Scientist: The target is a monooxygenase from Eubacteriales, possibly a single domain of it.

Target sequence: MSVLLFMKMDLGVEKDNFDEVIENAFDESGVKRMLGLPTLQWKIWGTDPVKREGCGCYLFADRKAAEVYAAQAVSMLGSREGVTNVTAQIWTISEEQTRITKGPIDLPMISELQASV

Starting minibinder: NFIFKSKKELYKELNKKLKILKEELKKKGLLNKKFKKLLKKMKKSKDVEEIFKYFIQLYREFVKVEDNKDEKELYVIFIKIYFIIQMLMEAEQ

Folding the sequences together gives this model.
């Protein structure tokens, strides 16, 4: 049963250029790491330059995997310089309503796509 | 748990988790030659980027041989290994 993980954090409080903060935070290494994250189906990456926030909306194929990832990610991200107020929320998906409104919850795990290539 | 571990301690923890994964795969009858080869390569490598590439292949192989979600505890082990590798990547920077 797929679950939705939403993570949010404050980035670069009192930093000069938020575009540079985001470039470093959303770097190629971080994107590559998501490609190897077990049970991840997809991730939407987001920013709010006015509030100086970053977010991630993840679709995980397994609730327990999402819970373990979230707990560890909150700890790891919160220890990074310039990152504060890291939060994580996991929701059960209302699948019928989501499918009717075209939410993409039926996509395979990223690892399945790469394995078929 | 991982915040204050040294690089040496992280490699030790990685090898411990890889051994546990191998044992669990064996118990469940899922341990094949490809798993053994990939696990050996991960233990031998001193390049964390290589270790991560082998980890991705290891997880892909697990997805192929596991055809239902009754193996949920193995997913947890994979996530824990993933995080140890991520911390090693952080330590290399």
């Amino acid at each position: 049963m797929s679950v939705l993980l939403f993570m949010k954090m404050d980035l670069g409080v009192e930093k000069d250029n938020f575009d540079e903060v985001i470039e470093n935070a959303f770097d190629e290494s971080g994107v590559k790491r998501m490609l190897g994250l077990p049970t991840l189906q997809w991730k939407i990456w987001g920013t709010d330059p006015v509030k100086r926030e970053g977010c991630g909306c993840y679709l995980f194929a397994d609730r327990k995997a999402a819970e373990v990832y979230a707990a560890q990610a909150v700890s790891m991200l919160g220890s990074r310089e310039g990152v504060t107020n890291v939060t994580a929320q996991i929701w059960t998906i209302s699948e019928e309503q989501t499918r009717i409104t075209k939410g993409p919850i039926d996509l395979p795990m990223i690892s399945e796509l790469q394995a078929s290539v | 748990n991982f915040i204050f571990k040294s690089k040496k301690e992280l490699y030790k923890e990685l090898n411990k988790k890889l051994k546990i994964l191998k044992e669990e795969l064996k118990k469940k009858g899922l341990l094949n030659k490809k798993f053994k080869k990939l696990l050996k390569k991960m233990k031998k490598s001193k390049d964390v980027e290589e270790i991560f590439k082998y980890f991705i292949q290891l997880y892909r192989e697990f997805v192929k041989v596991e055809d239902n979600k009754d193996e949920k505890e193995l997913y947890v082990i994979f996530i824990k290994i993933y995080f140890i590798i991520q911390m090693l990547m952080e330590a290399e920077q």

Colleague: All the structures and effects we discuss come from a structure prediction model, so real binding may differ.

Scientist: What happens with glutamate 90 to serine, in the binder's fourth helix?

Colleague: That variant is predicted to bind more weakly. Glu90 forms salt bridges with the target's Arg33 and Arg80, and a short, neutral serine can't replace them. That probably explains the loss, though the variant's placement on the target is uncertain.

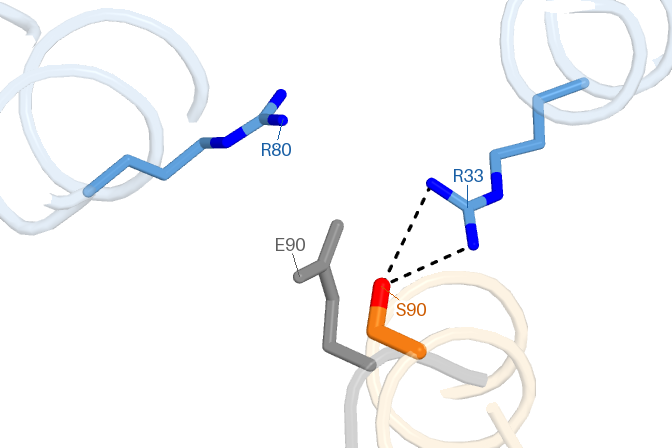
Glutamate 90 to serine, with the old side chain in gray, the new one in orange, and target residues Arg33 and Arg80 in blue. Throughout, dashed lines are the polar contacts of just the one model drawn; the text goes by what most predictions agree on, which may be fewer bonds.

Scientist: And isoleucine 56 to serine in the third helix, together with isoleucine 79 to valine in the fourth?

Colleague: The pair is predicted to bind more tightly and becomes the parent sequence. Ile56 rests against the target's Gly36, which serine only grazes. Val79, though smaller, keeps isoleucine's contacts with the target's Pro38, Ala65, Val68 and Tyr69. The binder also gains a hydrogen bond from Asn1 to target Ser75, and a contact from Lys80 to target Val68. Smaller side chains may let the helices settle better, but neither replacement can be credited alone.

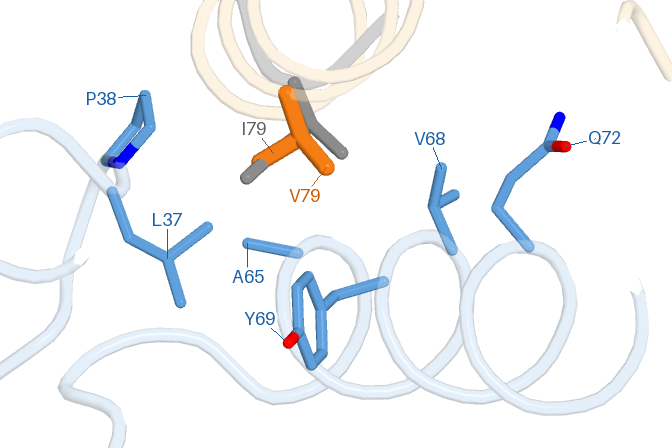
Isoleucine 79 to valine, among target residues including Pro38, Ala65, Val68 and Tyr69.

Scientist: How about arginine 60 to tyrosine, in the third helix, with glutamate 90 to glutamine?

Colleague: Predicted binding is much weaker, with no reliable arrangement of the complex. In the parent sequence, Arg60 lies against the target's Ser111 and Gln114, and Glu90 pairs with its Arg80. The variant removes both charges and puts a rigid ring where a flexible chain was. Either replacement could be responsible.

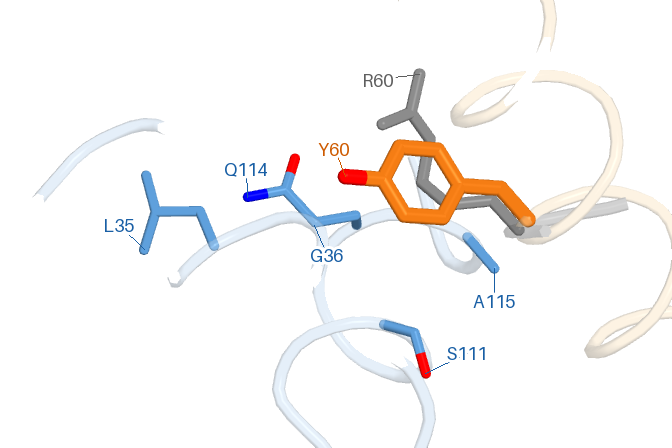
Arginine 60 to tyrosine, near target Ser111, Gln114 and Ala115.

Scientist: What does phenylalanine 55 to alanine do in the third helix?

Colleague: It is predicted to bind far more weakly. Phe55 sits against Pro38 in a target loop, and aromatic rings make good partners for proline. Alanine's methyl group probably leaves a gap, although the model can't place this variant with confidence.

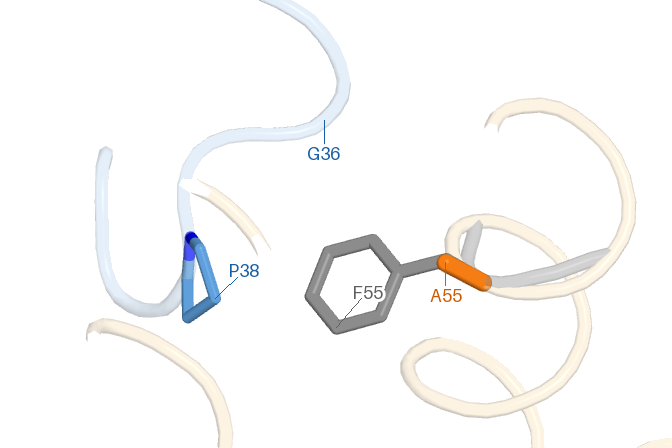
Phenylalanine 55 to alanine, overlaid on the parent sequence's pose beside target Gly36 and Pro38.

Scientist: And tyrosine 59 to phenylalanine, a turn further along?

Colleague: This one is also expected to bind much more weakly, and its docking is uncertain. Tyr59 touches the target's Pro38 and Ser111 and hydrogen bonds to the backbone of its Thr39. Phenylalanine keeps the ring and lacks only the hydroxyl, which suggests that this bond is an important anchor.

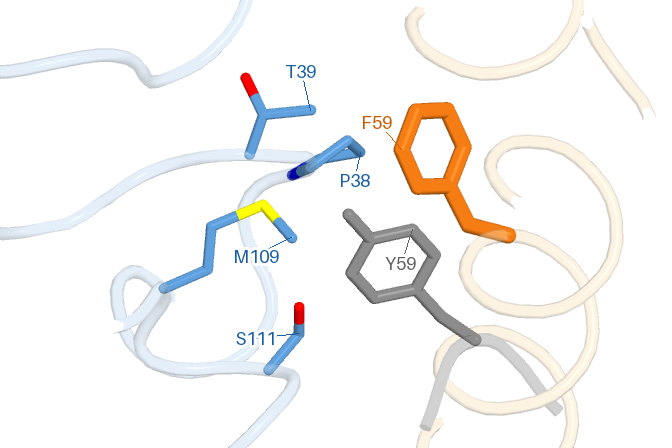
Tyrosine 59 to phenylalanine, with target Pro38, Thr39, Met109 and Ser111.

Scientist: What about glutamine 93 to tryptophan, at the binder's C-terminus?

Colleague: The prediction is weaker binding. Gln93 only brushes the target's Arg33, and tryptophan makes equally faint contact with its Asp27 and Ser29, polar residues that offer a large ring little shelter. The binder's Asn1 also loses its hydrogen bond to target Ser75. These small differences don't clearly explain the result.

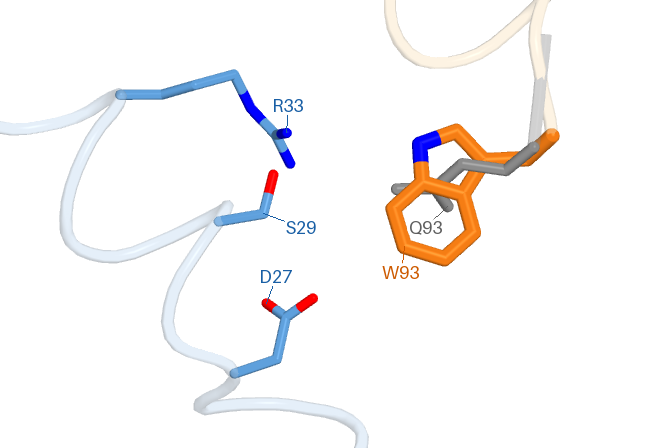
Glutamine 93 to tryptophan, near target Asp27, Ser29 and Arg33.

Scientist: Back in the third helix, what about phenylalanine 52 to methionine?

Colleague: That is predicted to bind far more weakly. Phe52 lies against the target's Arg33 and Gly36. A flat ring can cover an arginine side chain and the exposed backbone at a glycine, so methionine may be too narrow and flexible, despite being hydrophobic. Its own contacts can't be read reliably.

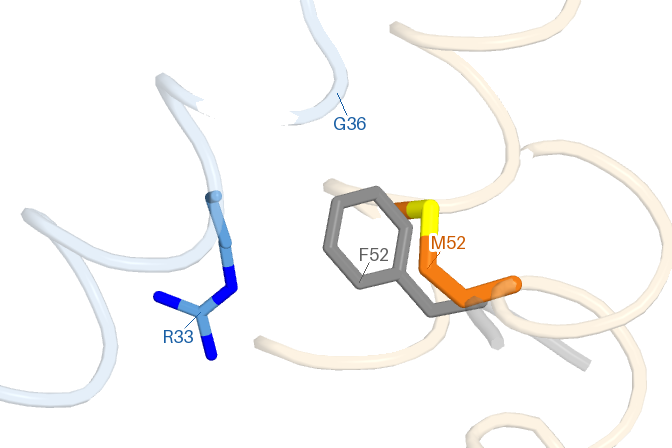
Phenylalanine 52 to methionine, beside target Arg33 and Gly36.

Scientist: What does arginine 60 to isoleucine give?

Colleague: A variant predicted to bind more weakly. Arginine touches the target's Ser111 and Gln114, while isoleucine meets its Gln114 and Ala115. Elsewhere, the binder's Val76 loses contact with target Val68. A short, branched hydrocarbon may suit this fairly polar patch less than a long chain with a charged tip.

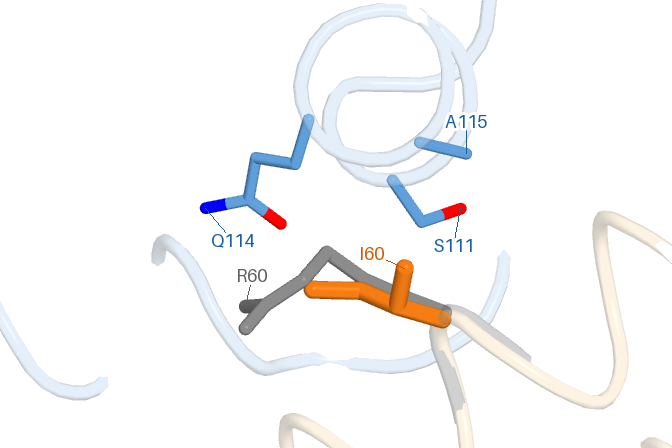
Arginine 60 to isoleucine, with target Ser111, Gln114 and Ala115.

Scientist: And phenylalanine 2 to lysine, in the binder's N-terminal loop?

Colleague: Predicted binding is about the same, so the parent sequence stays. Phe2 only skims the target's Gln72, and lysine finds no lasting partner. The binder's Glu90 gains contact with target Met76 as its Met87 loses it, and its Asn1 no longer bonds to target Ser75. Position 2 seems to contribute little.

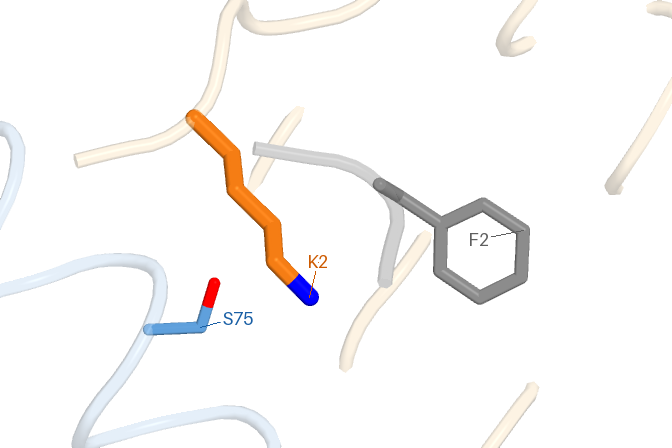
Lysine replacing phenylalanine 2 near target Ser75, with the earlier binder overlaid on the variant's pose.

Scientist: How does lysine 72 to threonine fare, in the fourth helix?

Colleague: It is predicted to bind more tightly, and it becomes the new parent sequence. Lys72 hardly reaches the target's Asp62, despite their opposite charges. Threonine hydrogen bonds to Asp62 and nestles against both it and the target's Lys64. A compact hydroxyl-bearing side chain probably fits better, and it may also relieve repulsion between the two lysines. The bond from binder Asn1 to target Ser75 disappears here too, so it looks dispensable.

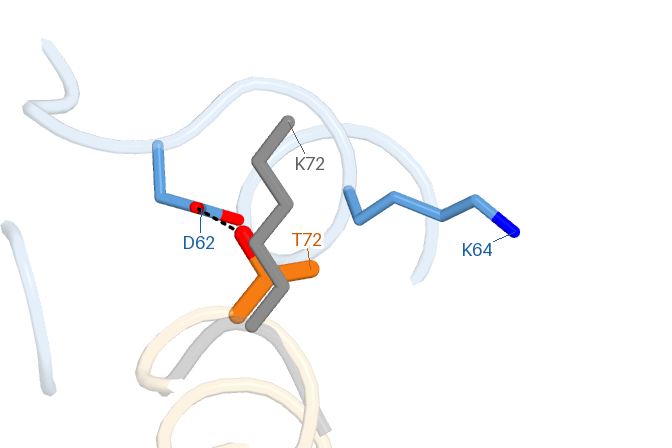
Lysine 72 to threonine, beside target Asp62 and Lys64.

Scientist: What about phenylalanine 78 to glutamate, in the same helix?

Colleague: The model predicts much weaker binding. Phe78 is another ring against the target's Pro38. Glutamate makes no consistent contact with the target, and the binder shifts position. Losing the ring probably matters, and proline offers nothing to balance a negative charge.

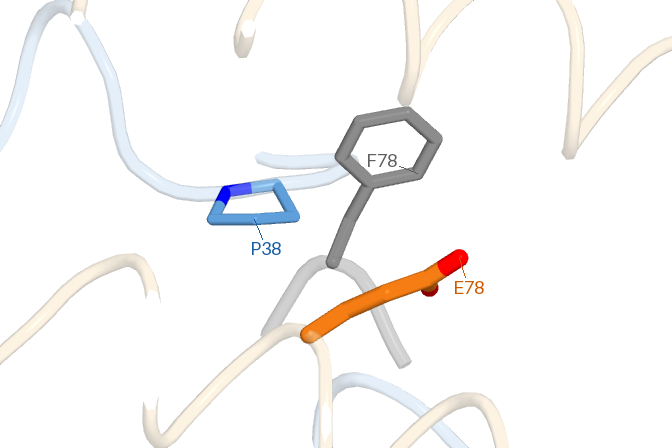
Phenylalanine 78 to glutamate, next to target Pro38.

Scientist: What if glutamate 90 to glutamine is the only replacement?

Colleague: Binding is expected to be weaker. The salt bridge to target Arg80 is gone, and glutamine just brushes the target's Met76. A new contact between binder Tyr82 and target Arg33 doesn't make up for it. Glutamine is nearly glutamate's size, so together with the serine result this points to the negative charge as what counts.

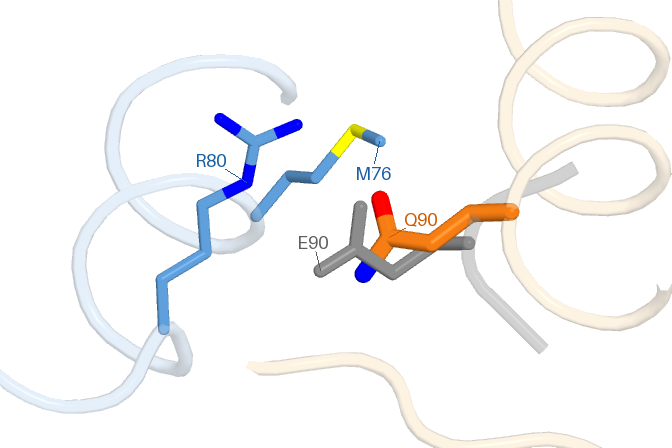
Glutamate 90 to glutamine, with target Met76 and Arg80.

Scientist: And arginine 60 to phenylalanine?

Colleague: This variant is predicted to bind more weakly. Arg60 touches the target's Gln114 in the current parent sequence, whereas phenylalanine reaches both Gln114 and Ser111, and binder Ile3 picks up target Met76. The added contacts don't explain the decline. Arginine's charge or flexibility may be what's missing, which would fit the isoleucine and tyrosine variants too.

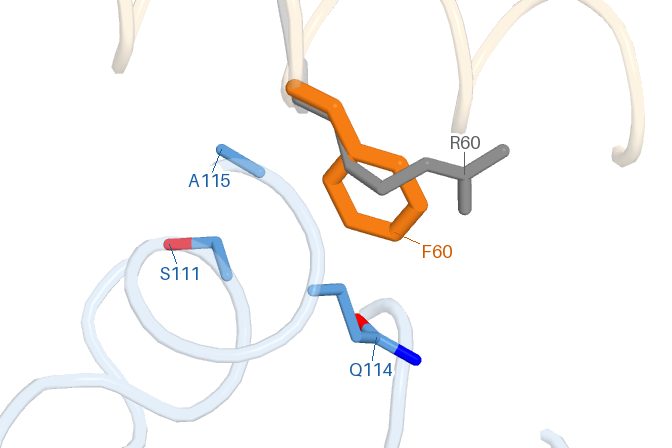
Arginine 60 to phenylalanine, with target Ser111, Gln114 and Ala115.

Scientist: What comes of phenylalanine 83 to tyrosine, in the fourth helix?

Colleague: Predicted binding is essentially unchanged, and the parent sequence keeps phenylalanine. Phe83 lies along a target helix, against Tyr69, Gln72, Ala73 and Met76. Tyrosine retains only Gln72 and Met76, and the binder's Gln86 loses its hydrogen bond to target Arg33. The site seems to tolerate either ring, though the contacts don't show why those losses cost so little.

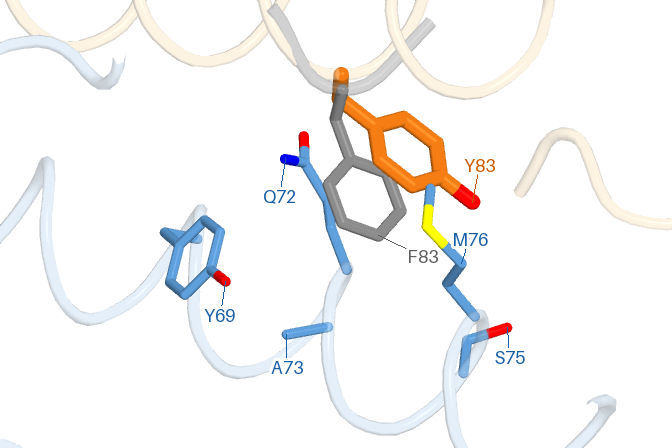
Phenylalanine 83 to tyrosine, along target Tyr69, Gln72, Ala73, Ser75 and Met76.

Scientist: How about phenylalanine 78 to valine?

Colleague: Much weaker binding is predicted. Valine still touches the target's Pro38, and binder Tyr82 gains contact with target Arg33, so the contacts alone don't account for it. Since glutamate and valine both fare badly, the position probably needs a broad ring, either to cover the proline or to support the binder's own helices.

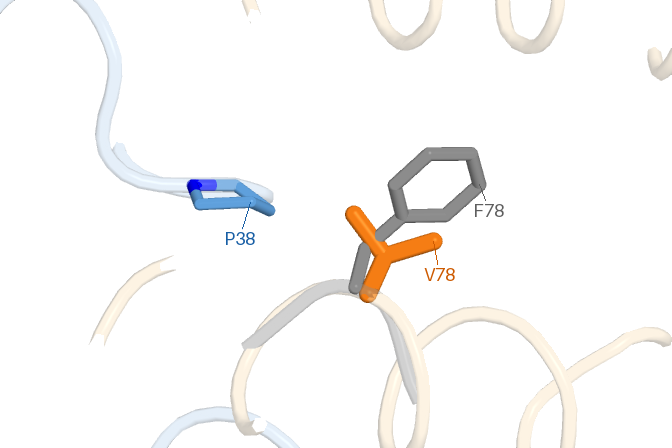
Phenylalanine 78 to valine, next to target Pro38.

Scientist: And valine 63 to leucine, in the third helix?

Colleague: Leucine is predicted to bind more tightly, so this variant becomes the parent sequence. Val63 touches the target's Met109 and Glu112. Leucine keeps both and also reaches Ser111, so its extra carbon probably fills the space better. The gain comes even though binder Gln86 loses its hydrogen bond to target Arg33.

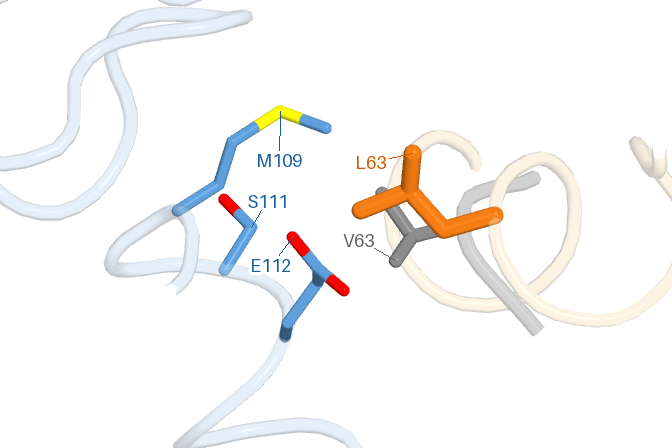
Valine 63 to leucine, with target Met109, Ser111 and Glu112.

Scientist: What about leucine 63 to methionine?

Colleague: That variant is expected to bind far more weakly. Methionine keeps the contact with target Met109 but loses Ser111 and Glu112. Extra length evidently isn't enough: leucine's branched tip seems to fill this spot in a way that a slender, flexible chain can't.

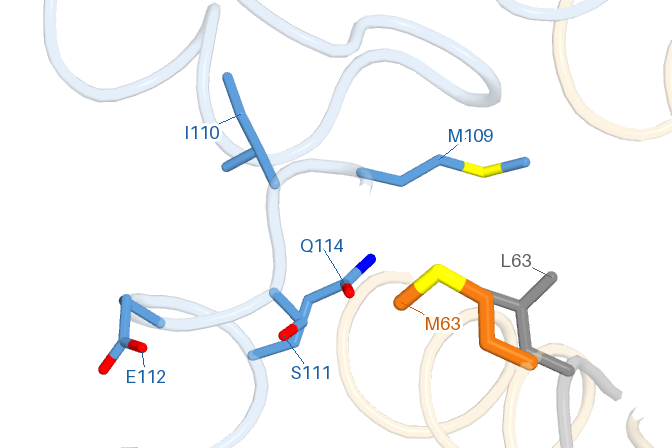
Leucine 63 to methionine, among target residues including Met109, Ser111 and Glu112.

Scientist: Which design comes out best overall?

Colleague: The one carrying isoleucine 56 to serine, isoleucine 79 to valine, lysine 72 to threonine and valine 63 to leucine. It is predicted to bind much more tightly than the starting design, with a confidently modelled interface.

Its sequence is: NFIFKSKKELYKELNKKLKILKEELKKKGLLNKKFKKLLKKMKKSKDVEEIFKYFSQLYREFLKVEDNKDETELYVIFVKIYFIIQMLMEAEQ

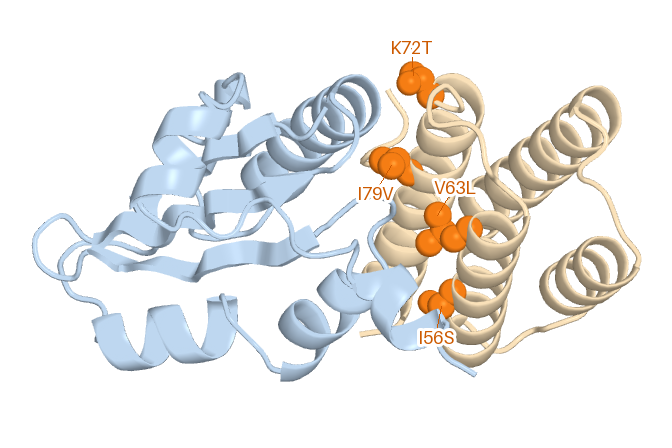
The final complex, with the target in pale blue, the binder in pale orange, and side chains that differ from the start as orange spheres.

Scientist: So what does this target want from a binder?

Colleague: The predictions favor aromatic rings around the target's stretch from Arg33 to Thr39. The binder's Phe52 covers Arg33, its Phe55 and Phe78 meet Pro38, and its Tyr59 adds a hydrogen bond to the Thr39 backbone. Binder Tyr82 also touches Pro38 and bonds to the Arg33 backbone, though no variant tests it.

Around that center, they favor a negative charge at binder position 90 for target Arg80, and threonine at 72 for target Asp62 and Lys64. Leucine at 63 and arginine at 60 suit the target's stretch from Met109 to Ala115. Ser56 and Val79 are favored as a pair, position 83 accepts phenylalanine or tyrosine, and position 2 tolerates lysine.

They argue against removing the rings at binder positions 52, 55 and 78, the hydroxyl at 59 or the charge at 90. Hydrophobic replacements at 60, methionine at 63 and tryptophan at 93 are also predicted to weaken binding.